Designing a nanobody against phosphonopyruvate decarboxylase

The target is phosphonopyruvate decarboxylase from Alcaligenaceae, and the chain used here may be a single domain of the enzyme. The site combines helix, strand and loop surfaces, with hydrophobic side chains lying among charged ones.

Target sequence: MASEVSDGTAGNWSQDVYNALKSQGVTVVAFVPDGGMKEIIDLCLADKDMKTIPLTNESEGPTLLAGCWLGGAKGCLIMQSTGVGNIINTASMSEVCQFPLLALVSWRSSWAEGNRWQVPMGQRCQDYFKMAGFHTMRVSDVQDAGPSVAAAAEQAFNTLNGVGVFFSQRVMGVKRFLR

Starting nanobody: QVQLVESGGGLVQAGGSLRLSCAVSGRTSSIDAMGWFRQAPGKEREFVAGIFWIIGYSYVADSAKGRFTISRDNAKNSVYLQMDSLKPEDTALYYCAAGTTAGLFNLQDRADYAYWGQGTQVTVSS

A model of the two together, with the target as the first chain:
């Protein structure tokens, strides 16, 4: 039986990220399930003032969050690095239409990756975001997670641009399968 | 249009386990999420656990985290609540609920659930 075993419980970086989203006024969180982001997703689900909703594919995120922004709500997309290729077309609309797009990305192939499917996009995902007009930030240490999300959110919502925050597996922990 | 029937409640000693079942019938294709709520005497109905139907992502309230597990069986149109390490404070009437909202859905918000079962009693003795 495969089970998720988290190595990254030292320090509460997920709480720090949630607090940053909350302090920046984020009330909509669109997510594709991800083991490294599970605690952040659960904290958002626990917040009755947030609408935390699943996506079947990351490509649904940019247009949903654009609609939320037009309706007066700040939103955030939680996704895997392999999903970056799925959203490039719709993500470029952030620049054209001047709506913010804040993305929190579980950055696969960043540290001790064991799944070769994750490697090609994991190694290139930030470059693709930059080509789509995004500013990108990397989080490689747990203490930087909250401040980076707060800074990313402030930039995205004030300059009406895309900002992607890429969380290294060093922060999220490496997924393991128990034998 | 959607009907929910709970079963599996009963009397159990503290530390014991129960498995609640919720049989779902009717227009099940419209379900976005299923939830379990409970109501102890003199208290308001509170969220226990929920599951987004299509993607299978589940969330368990802090009071039950690590002890309760929600799961689904789409072939049987059923949702289960496995309750382990039960405590006397888990004593309550447990309700299954189904959400079919067209808008943004909050898994914990009772108001977002349109359909409710009649409840099944769980009593945990010390």
């Amino acid at each position: 039986m495969a089970s998720e075993v988290s190595d990254g419980t030292a320090g509460n970086w997920s709480q720090d990220v949630y607090n940053a989203l909350k302090s920046q006024g984020v009330t909509v969180v669109a997510f594709v399930p991800d083991g490294g982001m599970k605690e952040i997703i659960d904290l958002c689900l626990a917040d009755k003032d947030m609408k935390t909703i699943p996506l079947t594919n990351e490509s649904e995120g940019p247009t949903l969050l654009a609609g939320c922004w037009l309706g007066g709500a700040k939103g955030c997309l939680i996704m895997q690095s392999t999903g970056v290729g799925n959203i490039i077309n719709t993500a470029s609309m952030s620049e054209v239409c001047q709506f913010p797009l804040l993305a929190l990305v579980s950055w696969r192939s960043s540290w001790a990756e064991g799944n070769r499917w994750q490697v090609p996009m994991g190694q290139r995902c930030q470059d693709y975001f930059k080509m789509a007009g995004f500013h990108t930030m990397r989080v490689s240490d747990v203490q930087d997670a909250g401040p980076s999300v707060a800074a990313a959110a402030e930039q995205a919502f004030n300059t009406l641009n895309g900002v992607g925050v890429f969380f290294s597996q060093r922060v999220m922990g490496v997924k393991r399968f128990l034998r | 249009q959607v009907q929910l029937v709970e079963s599996g409640g009963g009397l159990v000693q503290a530390g014991g386990s129960l498995r609640l079942s919720c049989a779902v019938s009717g227009r099940t294709s419209s379900i976005d999420a299923m939830g379990w709520f409970r109501q102890a005497p003199g208290k308001e109905r509170e969220f226990v656990a929920g599951i987004f139907w299509i993607i299978g992502y589940s969330y368990v309230a802090d009071s039950a985290k690590g002890r309760f597990t929600i799961s689904r069986d789409n072939a049987k149109n059923s949702v289960y609540l496995q309750m382990d390490s039960l405590k006397p404070e888990d004593t309550a009437l447990y309700y299954c609920a189904a959400g079919t909202t067209a808008g943004l859905f909050n898994l914990q918000d009772r108001a977002d659930y349109a359909y409710w079962g009649q409840g099944t009693q769980v009593t945990v003795s010390s």

Residues are numbered sequentially along each chain, not by an antibody convention. On the target, I41, D42, L45 and A46 are helical, a loop runs from D47 to M50, and F31 and K51 to P54 lie in strands. The nanobody meets them with its CDR2 and CDR3 loops. All structures and binding effects here are model predictions, and experiments might show otherwise. Each candidate is made from, and compared with, the best design so far, called the template.

1. The first candidate carries Y57F in CDR2 and L104D in CDR3, and is a far poorer predicted binder. In the template, Y57 rests against target F31, P33, I41 and L45 and hydrogen-bonds to D42, while binder L104 lies against target K51 and I53. The candidate cannot be placed reliably on the target. Removing a bonding hydroxyl and putting a charge into a nonpolar contact are both plausible costs.

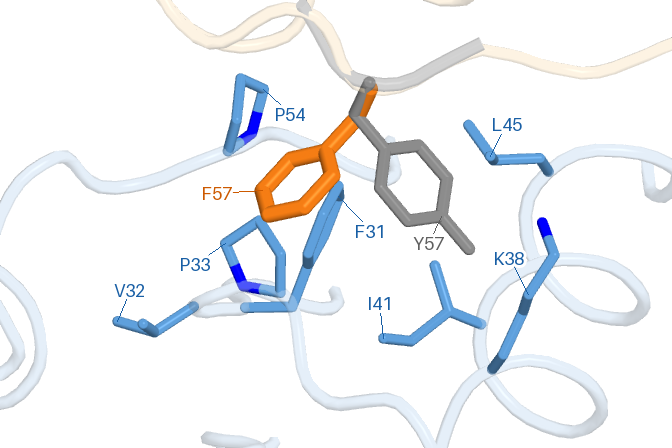
Y57F laid onto the template's pose near target F31, P33, I41 and L45, with the old side chain gray, the new one orange and target residues blue. Throughout, dashed lines are the polar contacts of just the one model drawn; the text goes by what most predictions agree on, which may be fewer bonds.

2. With Q108S and D109G, both in CDR3, computed binding goes up. Q108 hydrogen-bonds to the target backbone at L45 and A46; serine keeps only the bond to L45, and binder L107 now settles against that residue. Position 109 has no steady contact before or after. A shorter side chain or a more flexible backbone may let the loop sit better. Both mutations enter the template.

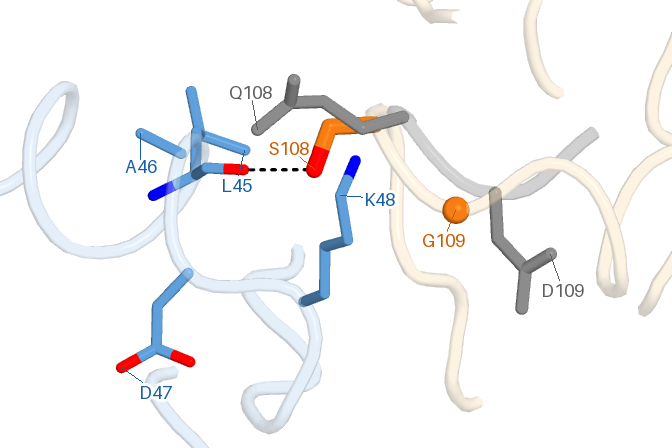
Q108S and D109G, with target L45, A46, D47 and K48.

3. Combining N106L and S108H in CDR3 gives a candidate predicted to bind more weakly. The amide of N106 hydrogen-bonds to the target backbone at K48 and M50, whereas leucine has no polar group and only grazes that loop. Histidine adds contacts with target A46 and K48, but binder L107 leaves target L45, and the salt bridge from binder D112 to target K51 disappears. The new contacts apparently do not repay the losses.

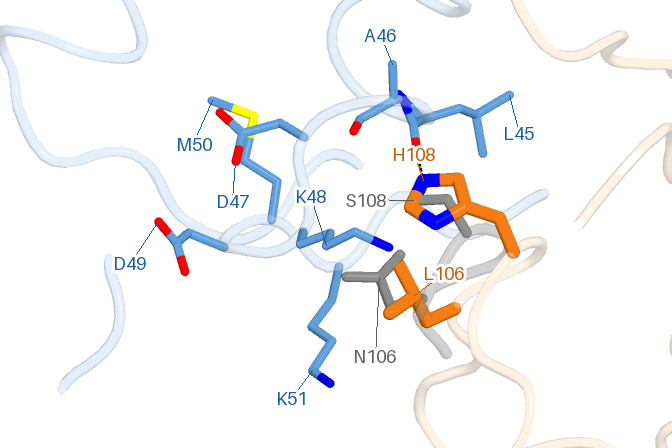
N106L and S108H beside the target stretch from L45 to K51.

4. Histidines enter CDR2 and CDR3 as Y57H and F105H, and computed binding goes down sharply. No dependable pose emerges. F105 only brushes the target strand from K51 to I53, so suspicion falls more on position 57, where a smaller, more polar ring would cover target F31, P33, I41 and L45 less well. The pairing leaves this unproven.

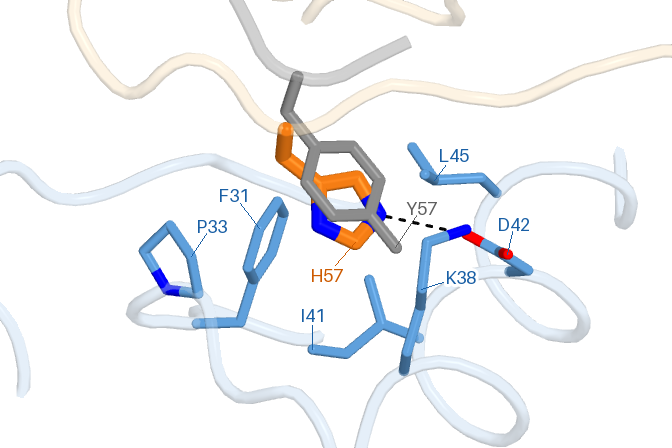
Y57H among target F31, P33, I41, D42 and L45.

5. S58Q in CDR2 and F105I in CDR3 make a poorer predicted binder. Residue 58 gains a hydrogen bond to target K38, though through its backbone, and isoleucine at 105 hardly reaches the target. On either side of it, L104 loses target V28 and N106 loses its hold on target K48. A residue with little contact of its own may still help position its neighbors.

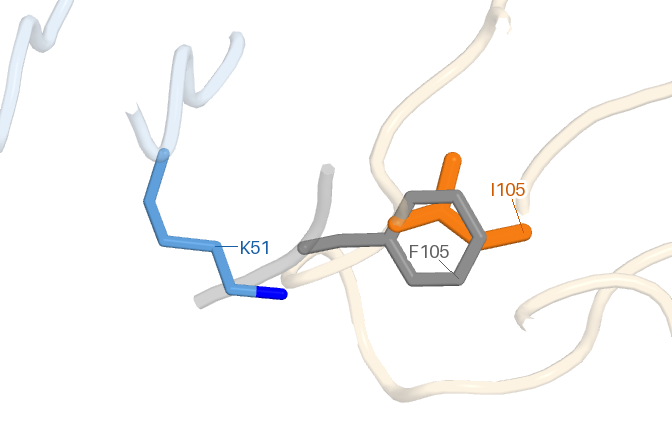
F105I shown with target K51.

6. The candidate with Y59L in CDR2 and the reversion S108Q is predicted to bind far more weakly. In the template, the Y59 ring lies across D42, L45 and A46 of the target helix; after the mutations, the binding geometry is uncertain. Glutamine at 108 is compatible with a defined interface in the starting design, which suggests that trading the flat ring for branched leucine is the larger problem.

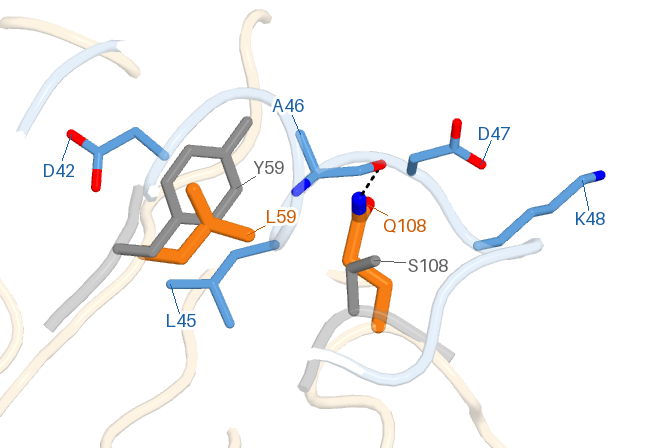
Y59L and S108Q, with target D42, L45, A46 and K48.

7. Phenylalanines are introduced by Y59F and L104F, and computed binding goes down. F59 touches the same helix residues as tyrosine. F104 keeps leucine's contacts with target V28, K51, I53 and C68 and also reaches L64. The contacts do not explain the decline, a reminder that touching more of the target need not mean fitting it better.

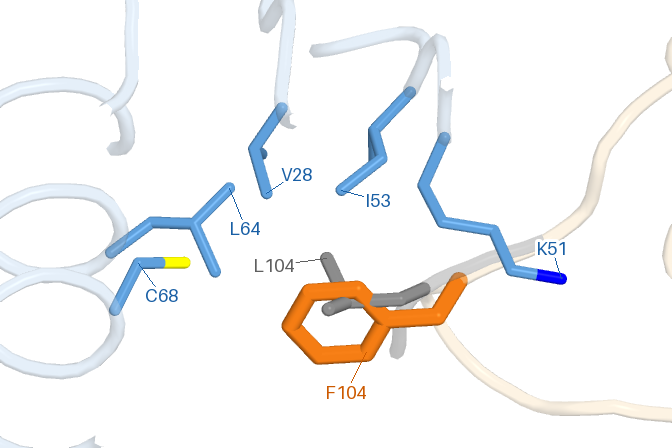
L104F among target V28, K51, I53, L64 and C68.

8. F52W in CDR2 together with S108R yields a much poorer predicted binder. Tryptophan meets target L45 and P54, as phenylalanine does, while arginine bonds to the target backbone at A46 instead of L45. Binder L104 loses target V28, and binder N106 loses target K48. The added bulk at either position may push CDR3 out of its seat.

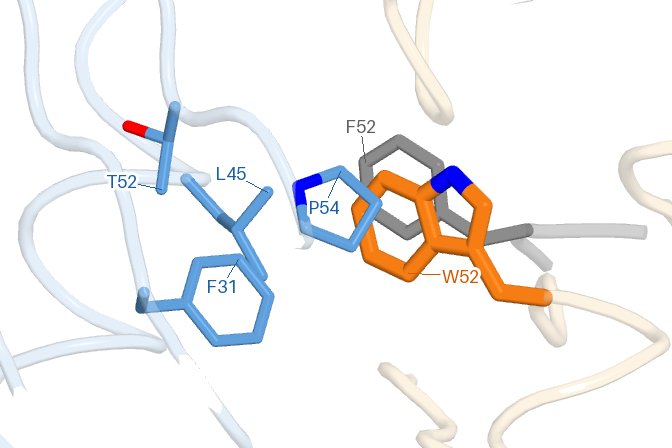
F52W beside target F31, L45, T52 and P54.

9. When F52W is paired with D112I in CDR3, computed binding goes down steeply. The complex has no trustworthy pose. Isoleucine cannot replace the salt bridge from D112 to target K51, and tryptophan again enlarges the ring facing target L45 and P54. Both candidates containing F52W fare badly, although neither tests it alone.

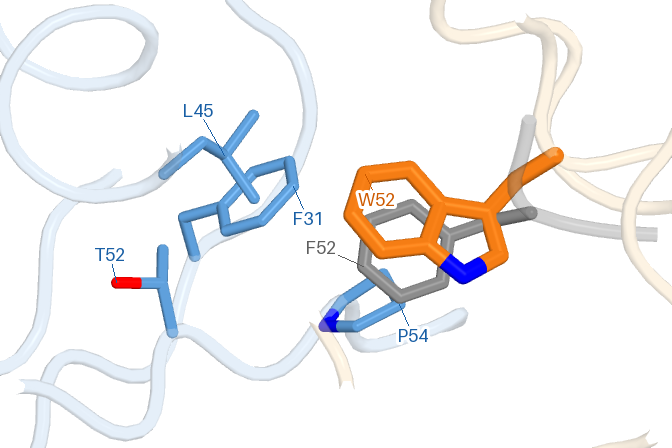
F52W in this candidate, with target F31, L45, T52 and P54.

10. Y57F and Y59L alter neighboring CDR2 tyrosines, and the result is predicted to bind much more weakly. In the template, both tyrosines engage target D42 and L45. The candidate lacks the hydroxyl at 57 and the ring at 59, and finds no settled position, consistent with these residues anchoring CDR2 on the helix.

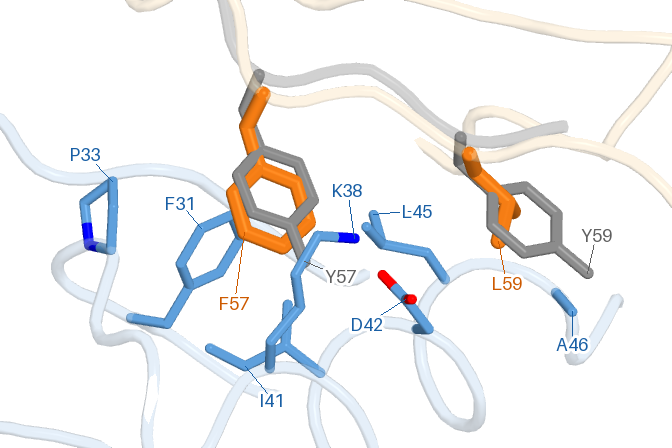
Y57F and Y59L, with target F31, P33, I41, D42, L45 and A46.

11. D32Q in CDR1 and I54E in CDR2 make a better predicted binder. Neither original residue has a steady target contact; afterward, Q32 just grazes target I53 and E54 still has none. Target I53 also exchanges binder L104 for binder F52 as a packing partner. These small shifts offer no clear explanation, though moving a negative charge between loops could affect their shape or electrostatics. This candidate becomes the template.

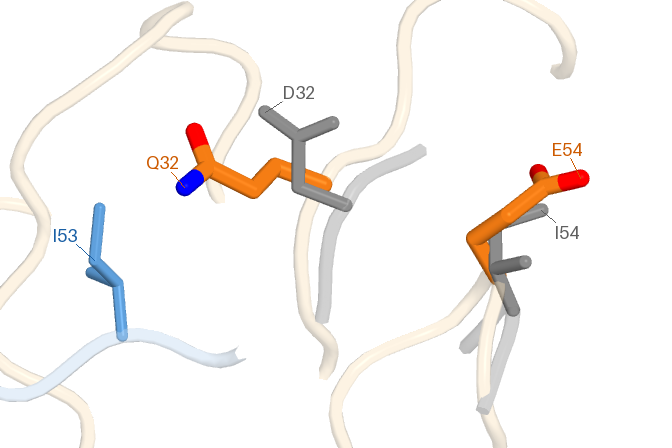
D32Q and I54E shown with target I53.

12. After Y57V and Y59R, computed binding goes far down. The candidate cannot be positioned with confidence. Valine is probably too short to span target F31, P33, I41 and L45, and its side chain cannot hydrogen-bond to D42. Arginine might in principle pair with that aspartate, but it seems a poor substitute for a ring lying over target L45 and A46.

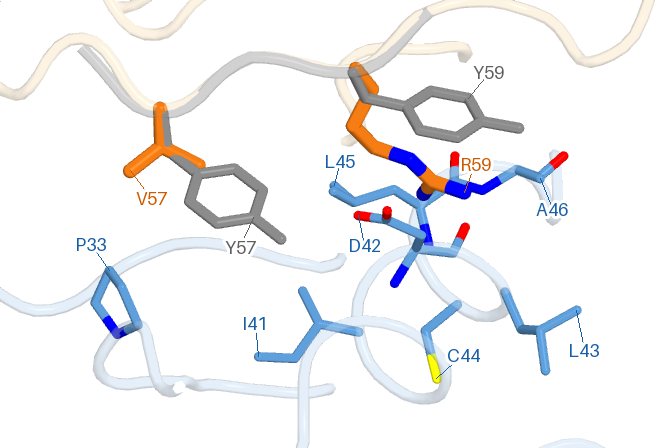
Y57V and Y59R laid onto the template's pose, with target P33, I41, D42, L45 and A46.

13. The mutations F52V and L104W produce a far poorer predicted binder. In the template, F52 covers target L45, I53 and P54, and binder L104 fits against target V28, K51 and C68. Both replacements are hydrophobic, yet no reliable pose remains. Size and shape probably matter, with valine leaving a gap or tryptophan crowding its surroundings.

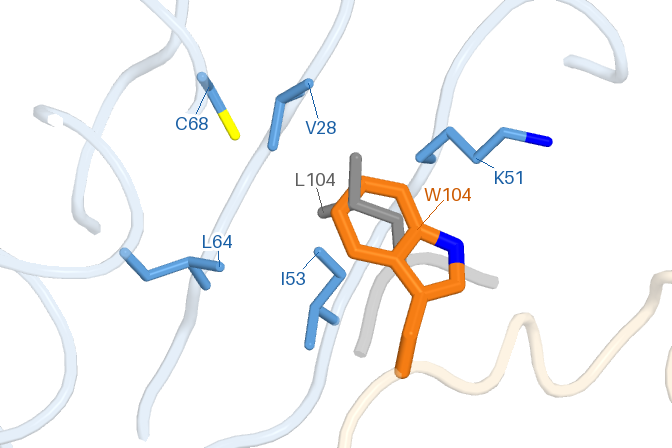
L104W among target V28, K51, I53, L64 and C68.

14. With F52V and Y57T, the nanobody is predicted to bind far more weakly. The original CDR2 rings share target L45 and between them cover a nonpolar surface that includes F31, P33 and P54. The candidate's placement is unresolved, but short, branched side chains would be expected to leave much of that surface uncovered.

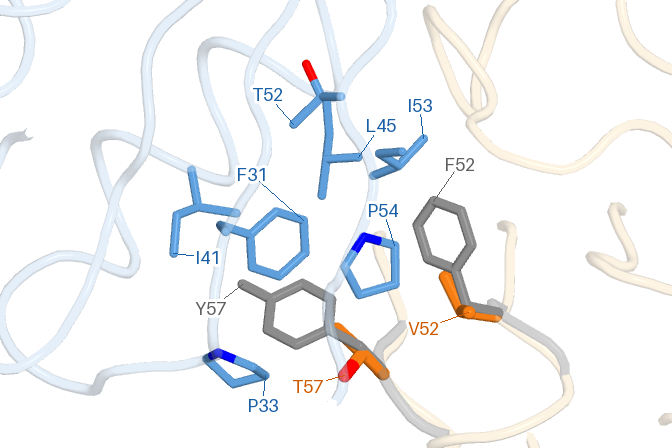
Y57T and F52V laid onto the template's pose, with target F31, P33, I41, L45 and P54.

15. G99I and S108T, both in CDR3, give a candidate predicted to bind more tightly. Position 99 has no steady target contact in either form. In the current template, S108 bonds to the target backbone at L45 and A46, and threonine keeps only the L45 bond. Binder F105 gives up a backbone hydrogen bond with target T52 and takes over from binder F52 against target I53, while binder L104 loses target C68. The branched replacements may steady the loop, though neither can be credited alone. Both join the template.

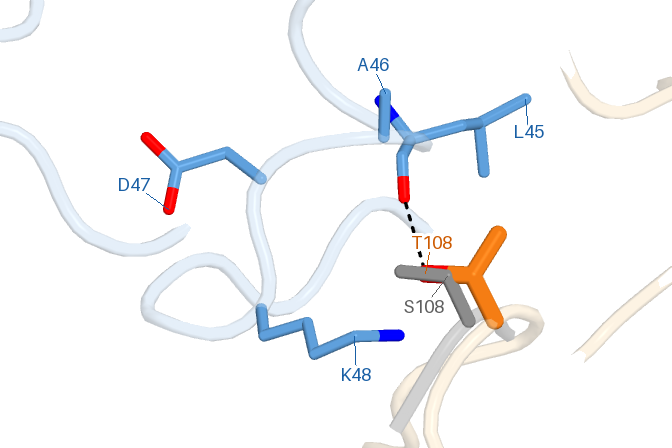
S108T beside target L45, A46, D47 and K48.

16. I55V in CDR2 and F105M in CDR3 leave computed binding about the same. Valine preserves isoleucine's contacts with target P33 and P54. Methionine only skims target I53, where F105 was resting, but binder F52 regains that contact and may compensate. These conservative hydrophobic swaps appear tolerated, and the template stays as it is.

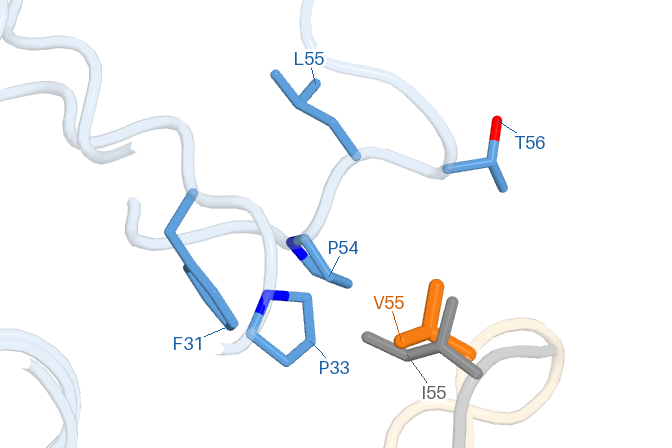
I55V near target F31, P33, P54 and T56.

17. Placing glutamines in CDR3 through F105Q and D112Q makes a much poorer predicted binder. Residue 105 trades its packing against target I53 for a backbone hydrogen bond with T52. Neutral Q112 scarcely reaches target K51, so the salt bridge is gone, and binder N106 loses its bonds to the target backbone at D47 and M50. Losing the charge pair, the nonpolar contact or both may loosen this stretch of CDR3.

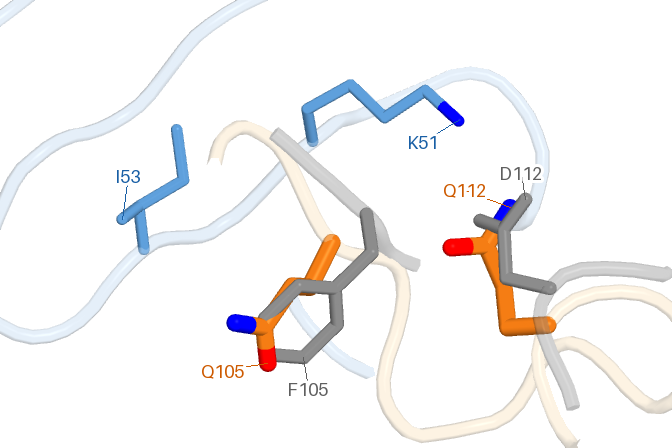
F105Q and D112Q, with target K51 and I53.

18. Y57F is combined with G103K in CDR3, and computed binding goes down. F57 keeps the ring contacts with target F31, P33, I41 and L45 but loses the hydrogen bond to D42. Binder position 103 only brushes target I53 before and after. The missing hydroxyl is the visible cost, although replacing glycine could also strain the loop. Since the pose survives here, L104D and Y59L probably contribute to the larger drops in candidates 1 and 10.

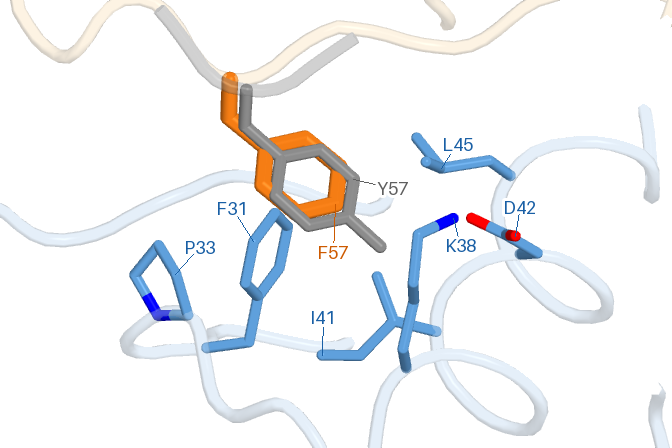
Y57F among target F31, P33, I41, D42 and L45.

The best design overall is candidate 15, a far better predicted binder than the starting nanobody, with a confidently modelled interface. It differs from the start by D32Q, I54E, G99I, Q108T and D109G.

Final sequence: QVQLVESGGGLVQAGGSLRLSCAVSGRTSSIQAMGWFRQAPGKEREFVAGIFWEIGYSYVADSAKGRFTISRDNAKNSVYLQMDSLKPEDTALYYCAAITTAGLFNLTGRADYAYWGQGTQVTVSS

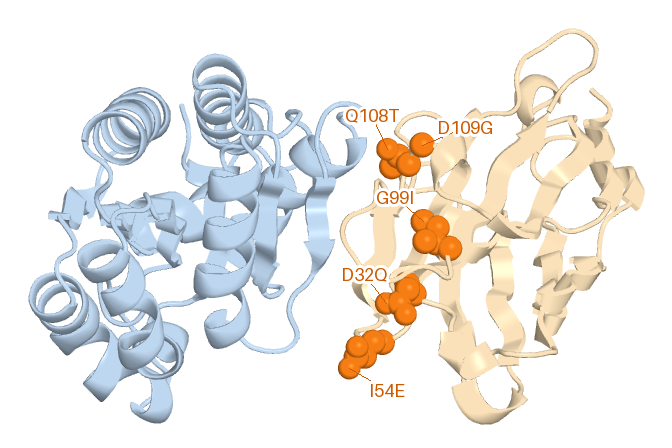
The whole final complex, with the target pale blue, the binder pale orange and side chains that differ from the start as orange spheres.

Against this target, the predictions favor an aromatic CDR2 face built around target L45. That means phenylalanine at binder position 52, tyrosine at 57 to cover the hydrophobic patch and bond to target D42, and tyrosine at 59 along the helix. Isoleucine or valine at binder position 55 suits target P33 and P54.

In CDR3, they favor leucine at 104, a hydrophobic residue such as phenylalanine or methionine at 105, and asparagine at 106 to bond to the target loop's backbone. Leucine at 107 and a small hydroxyl-bearing residue at 108 both engage target L45, and aspartate at 112 pairs with target K51.

The predictions argue against shrinking the CDR2 rings, adding bulk at 52, 104 or 108, putting a charge at 104, or removing the amide at 106 or the charge at 112. Because the mutations come in pairs, each single-position preference is an inference. The computed gains all come from keeping the main contact residues while adjusting position 108 and loop residues that have little or no contact with the target.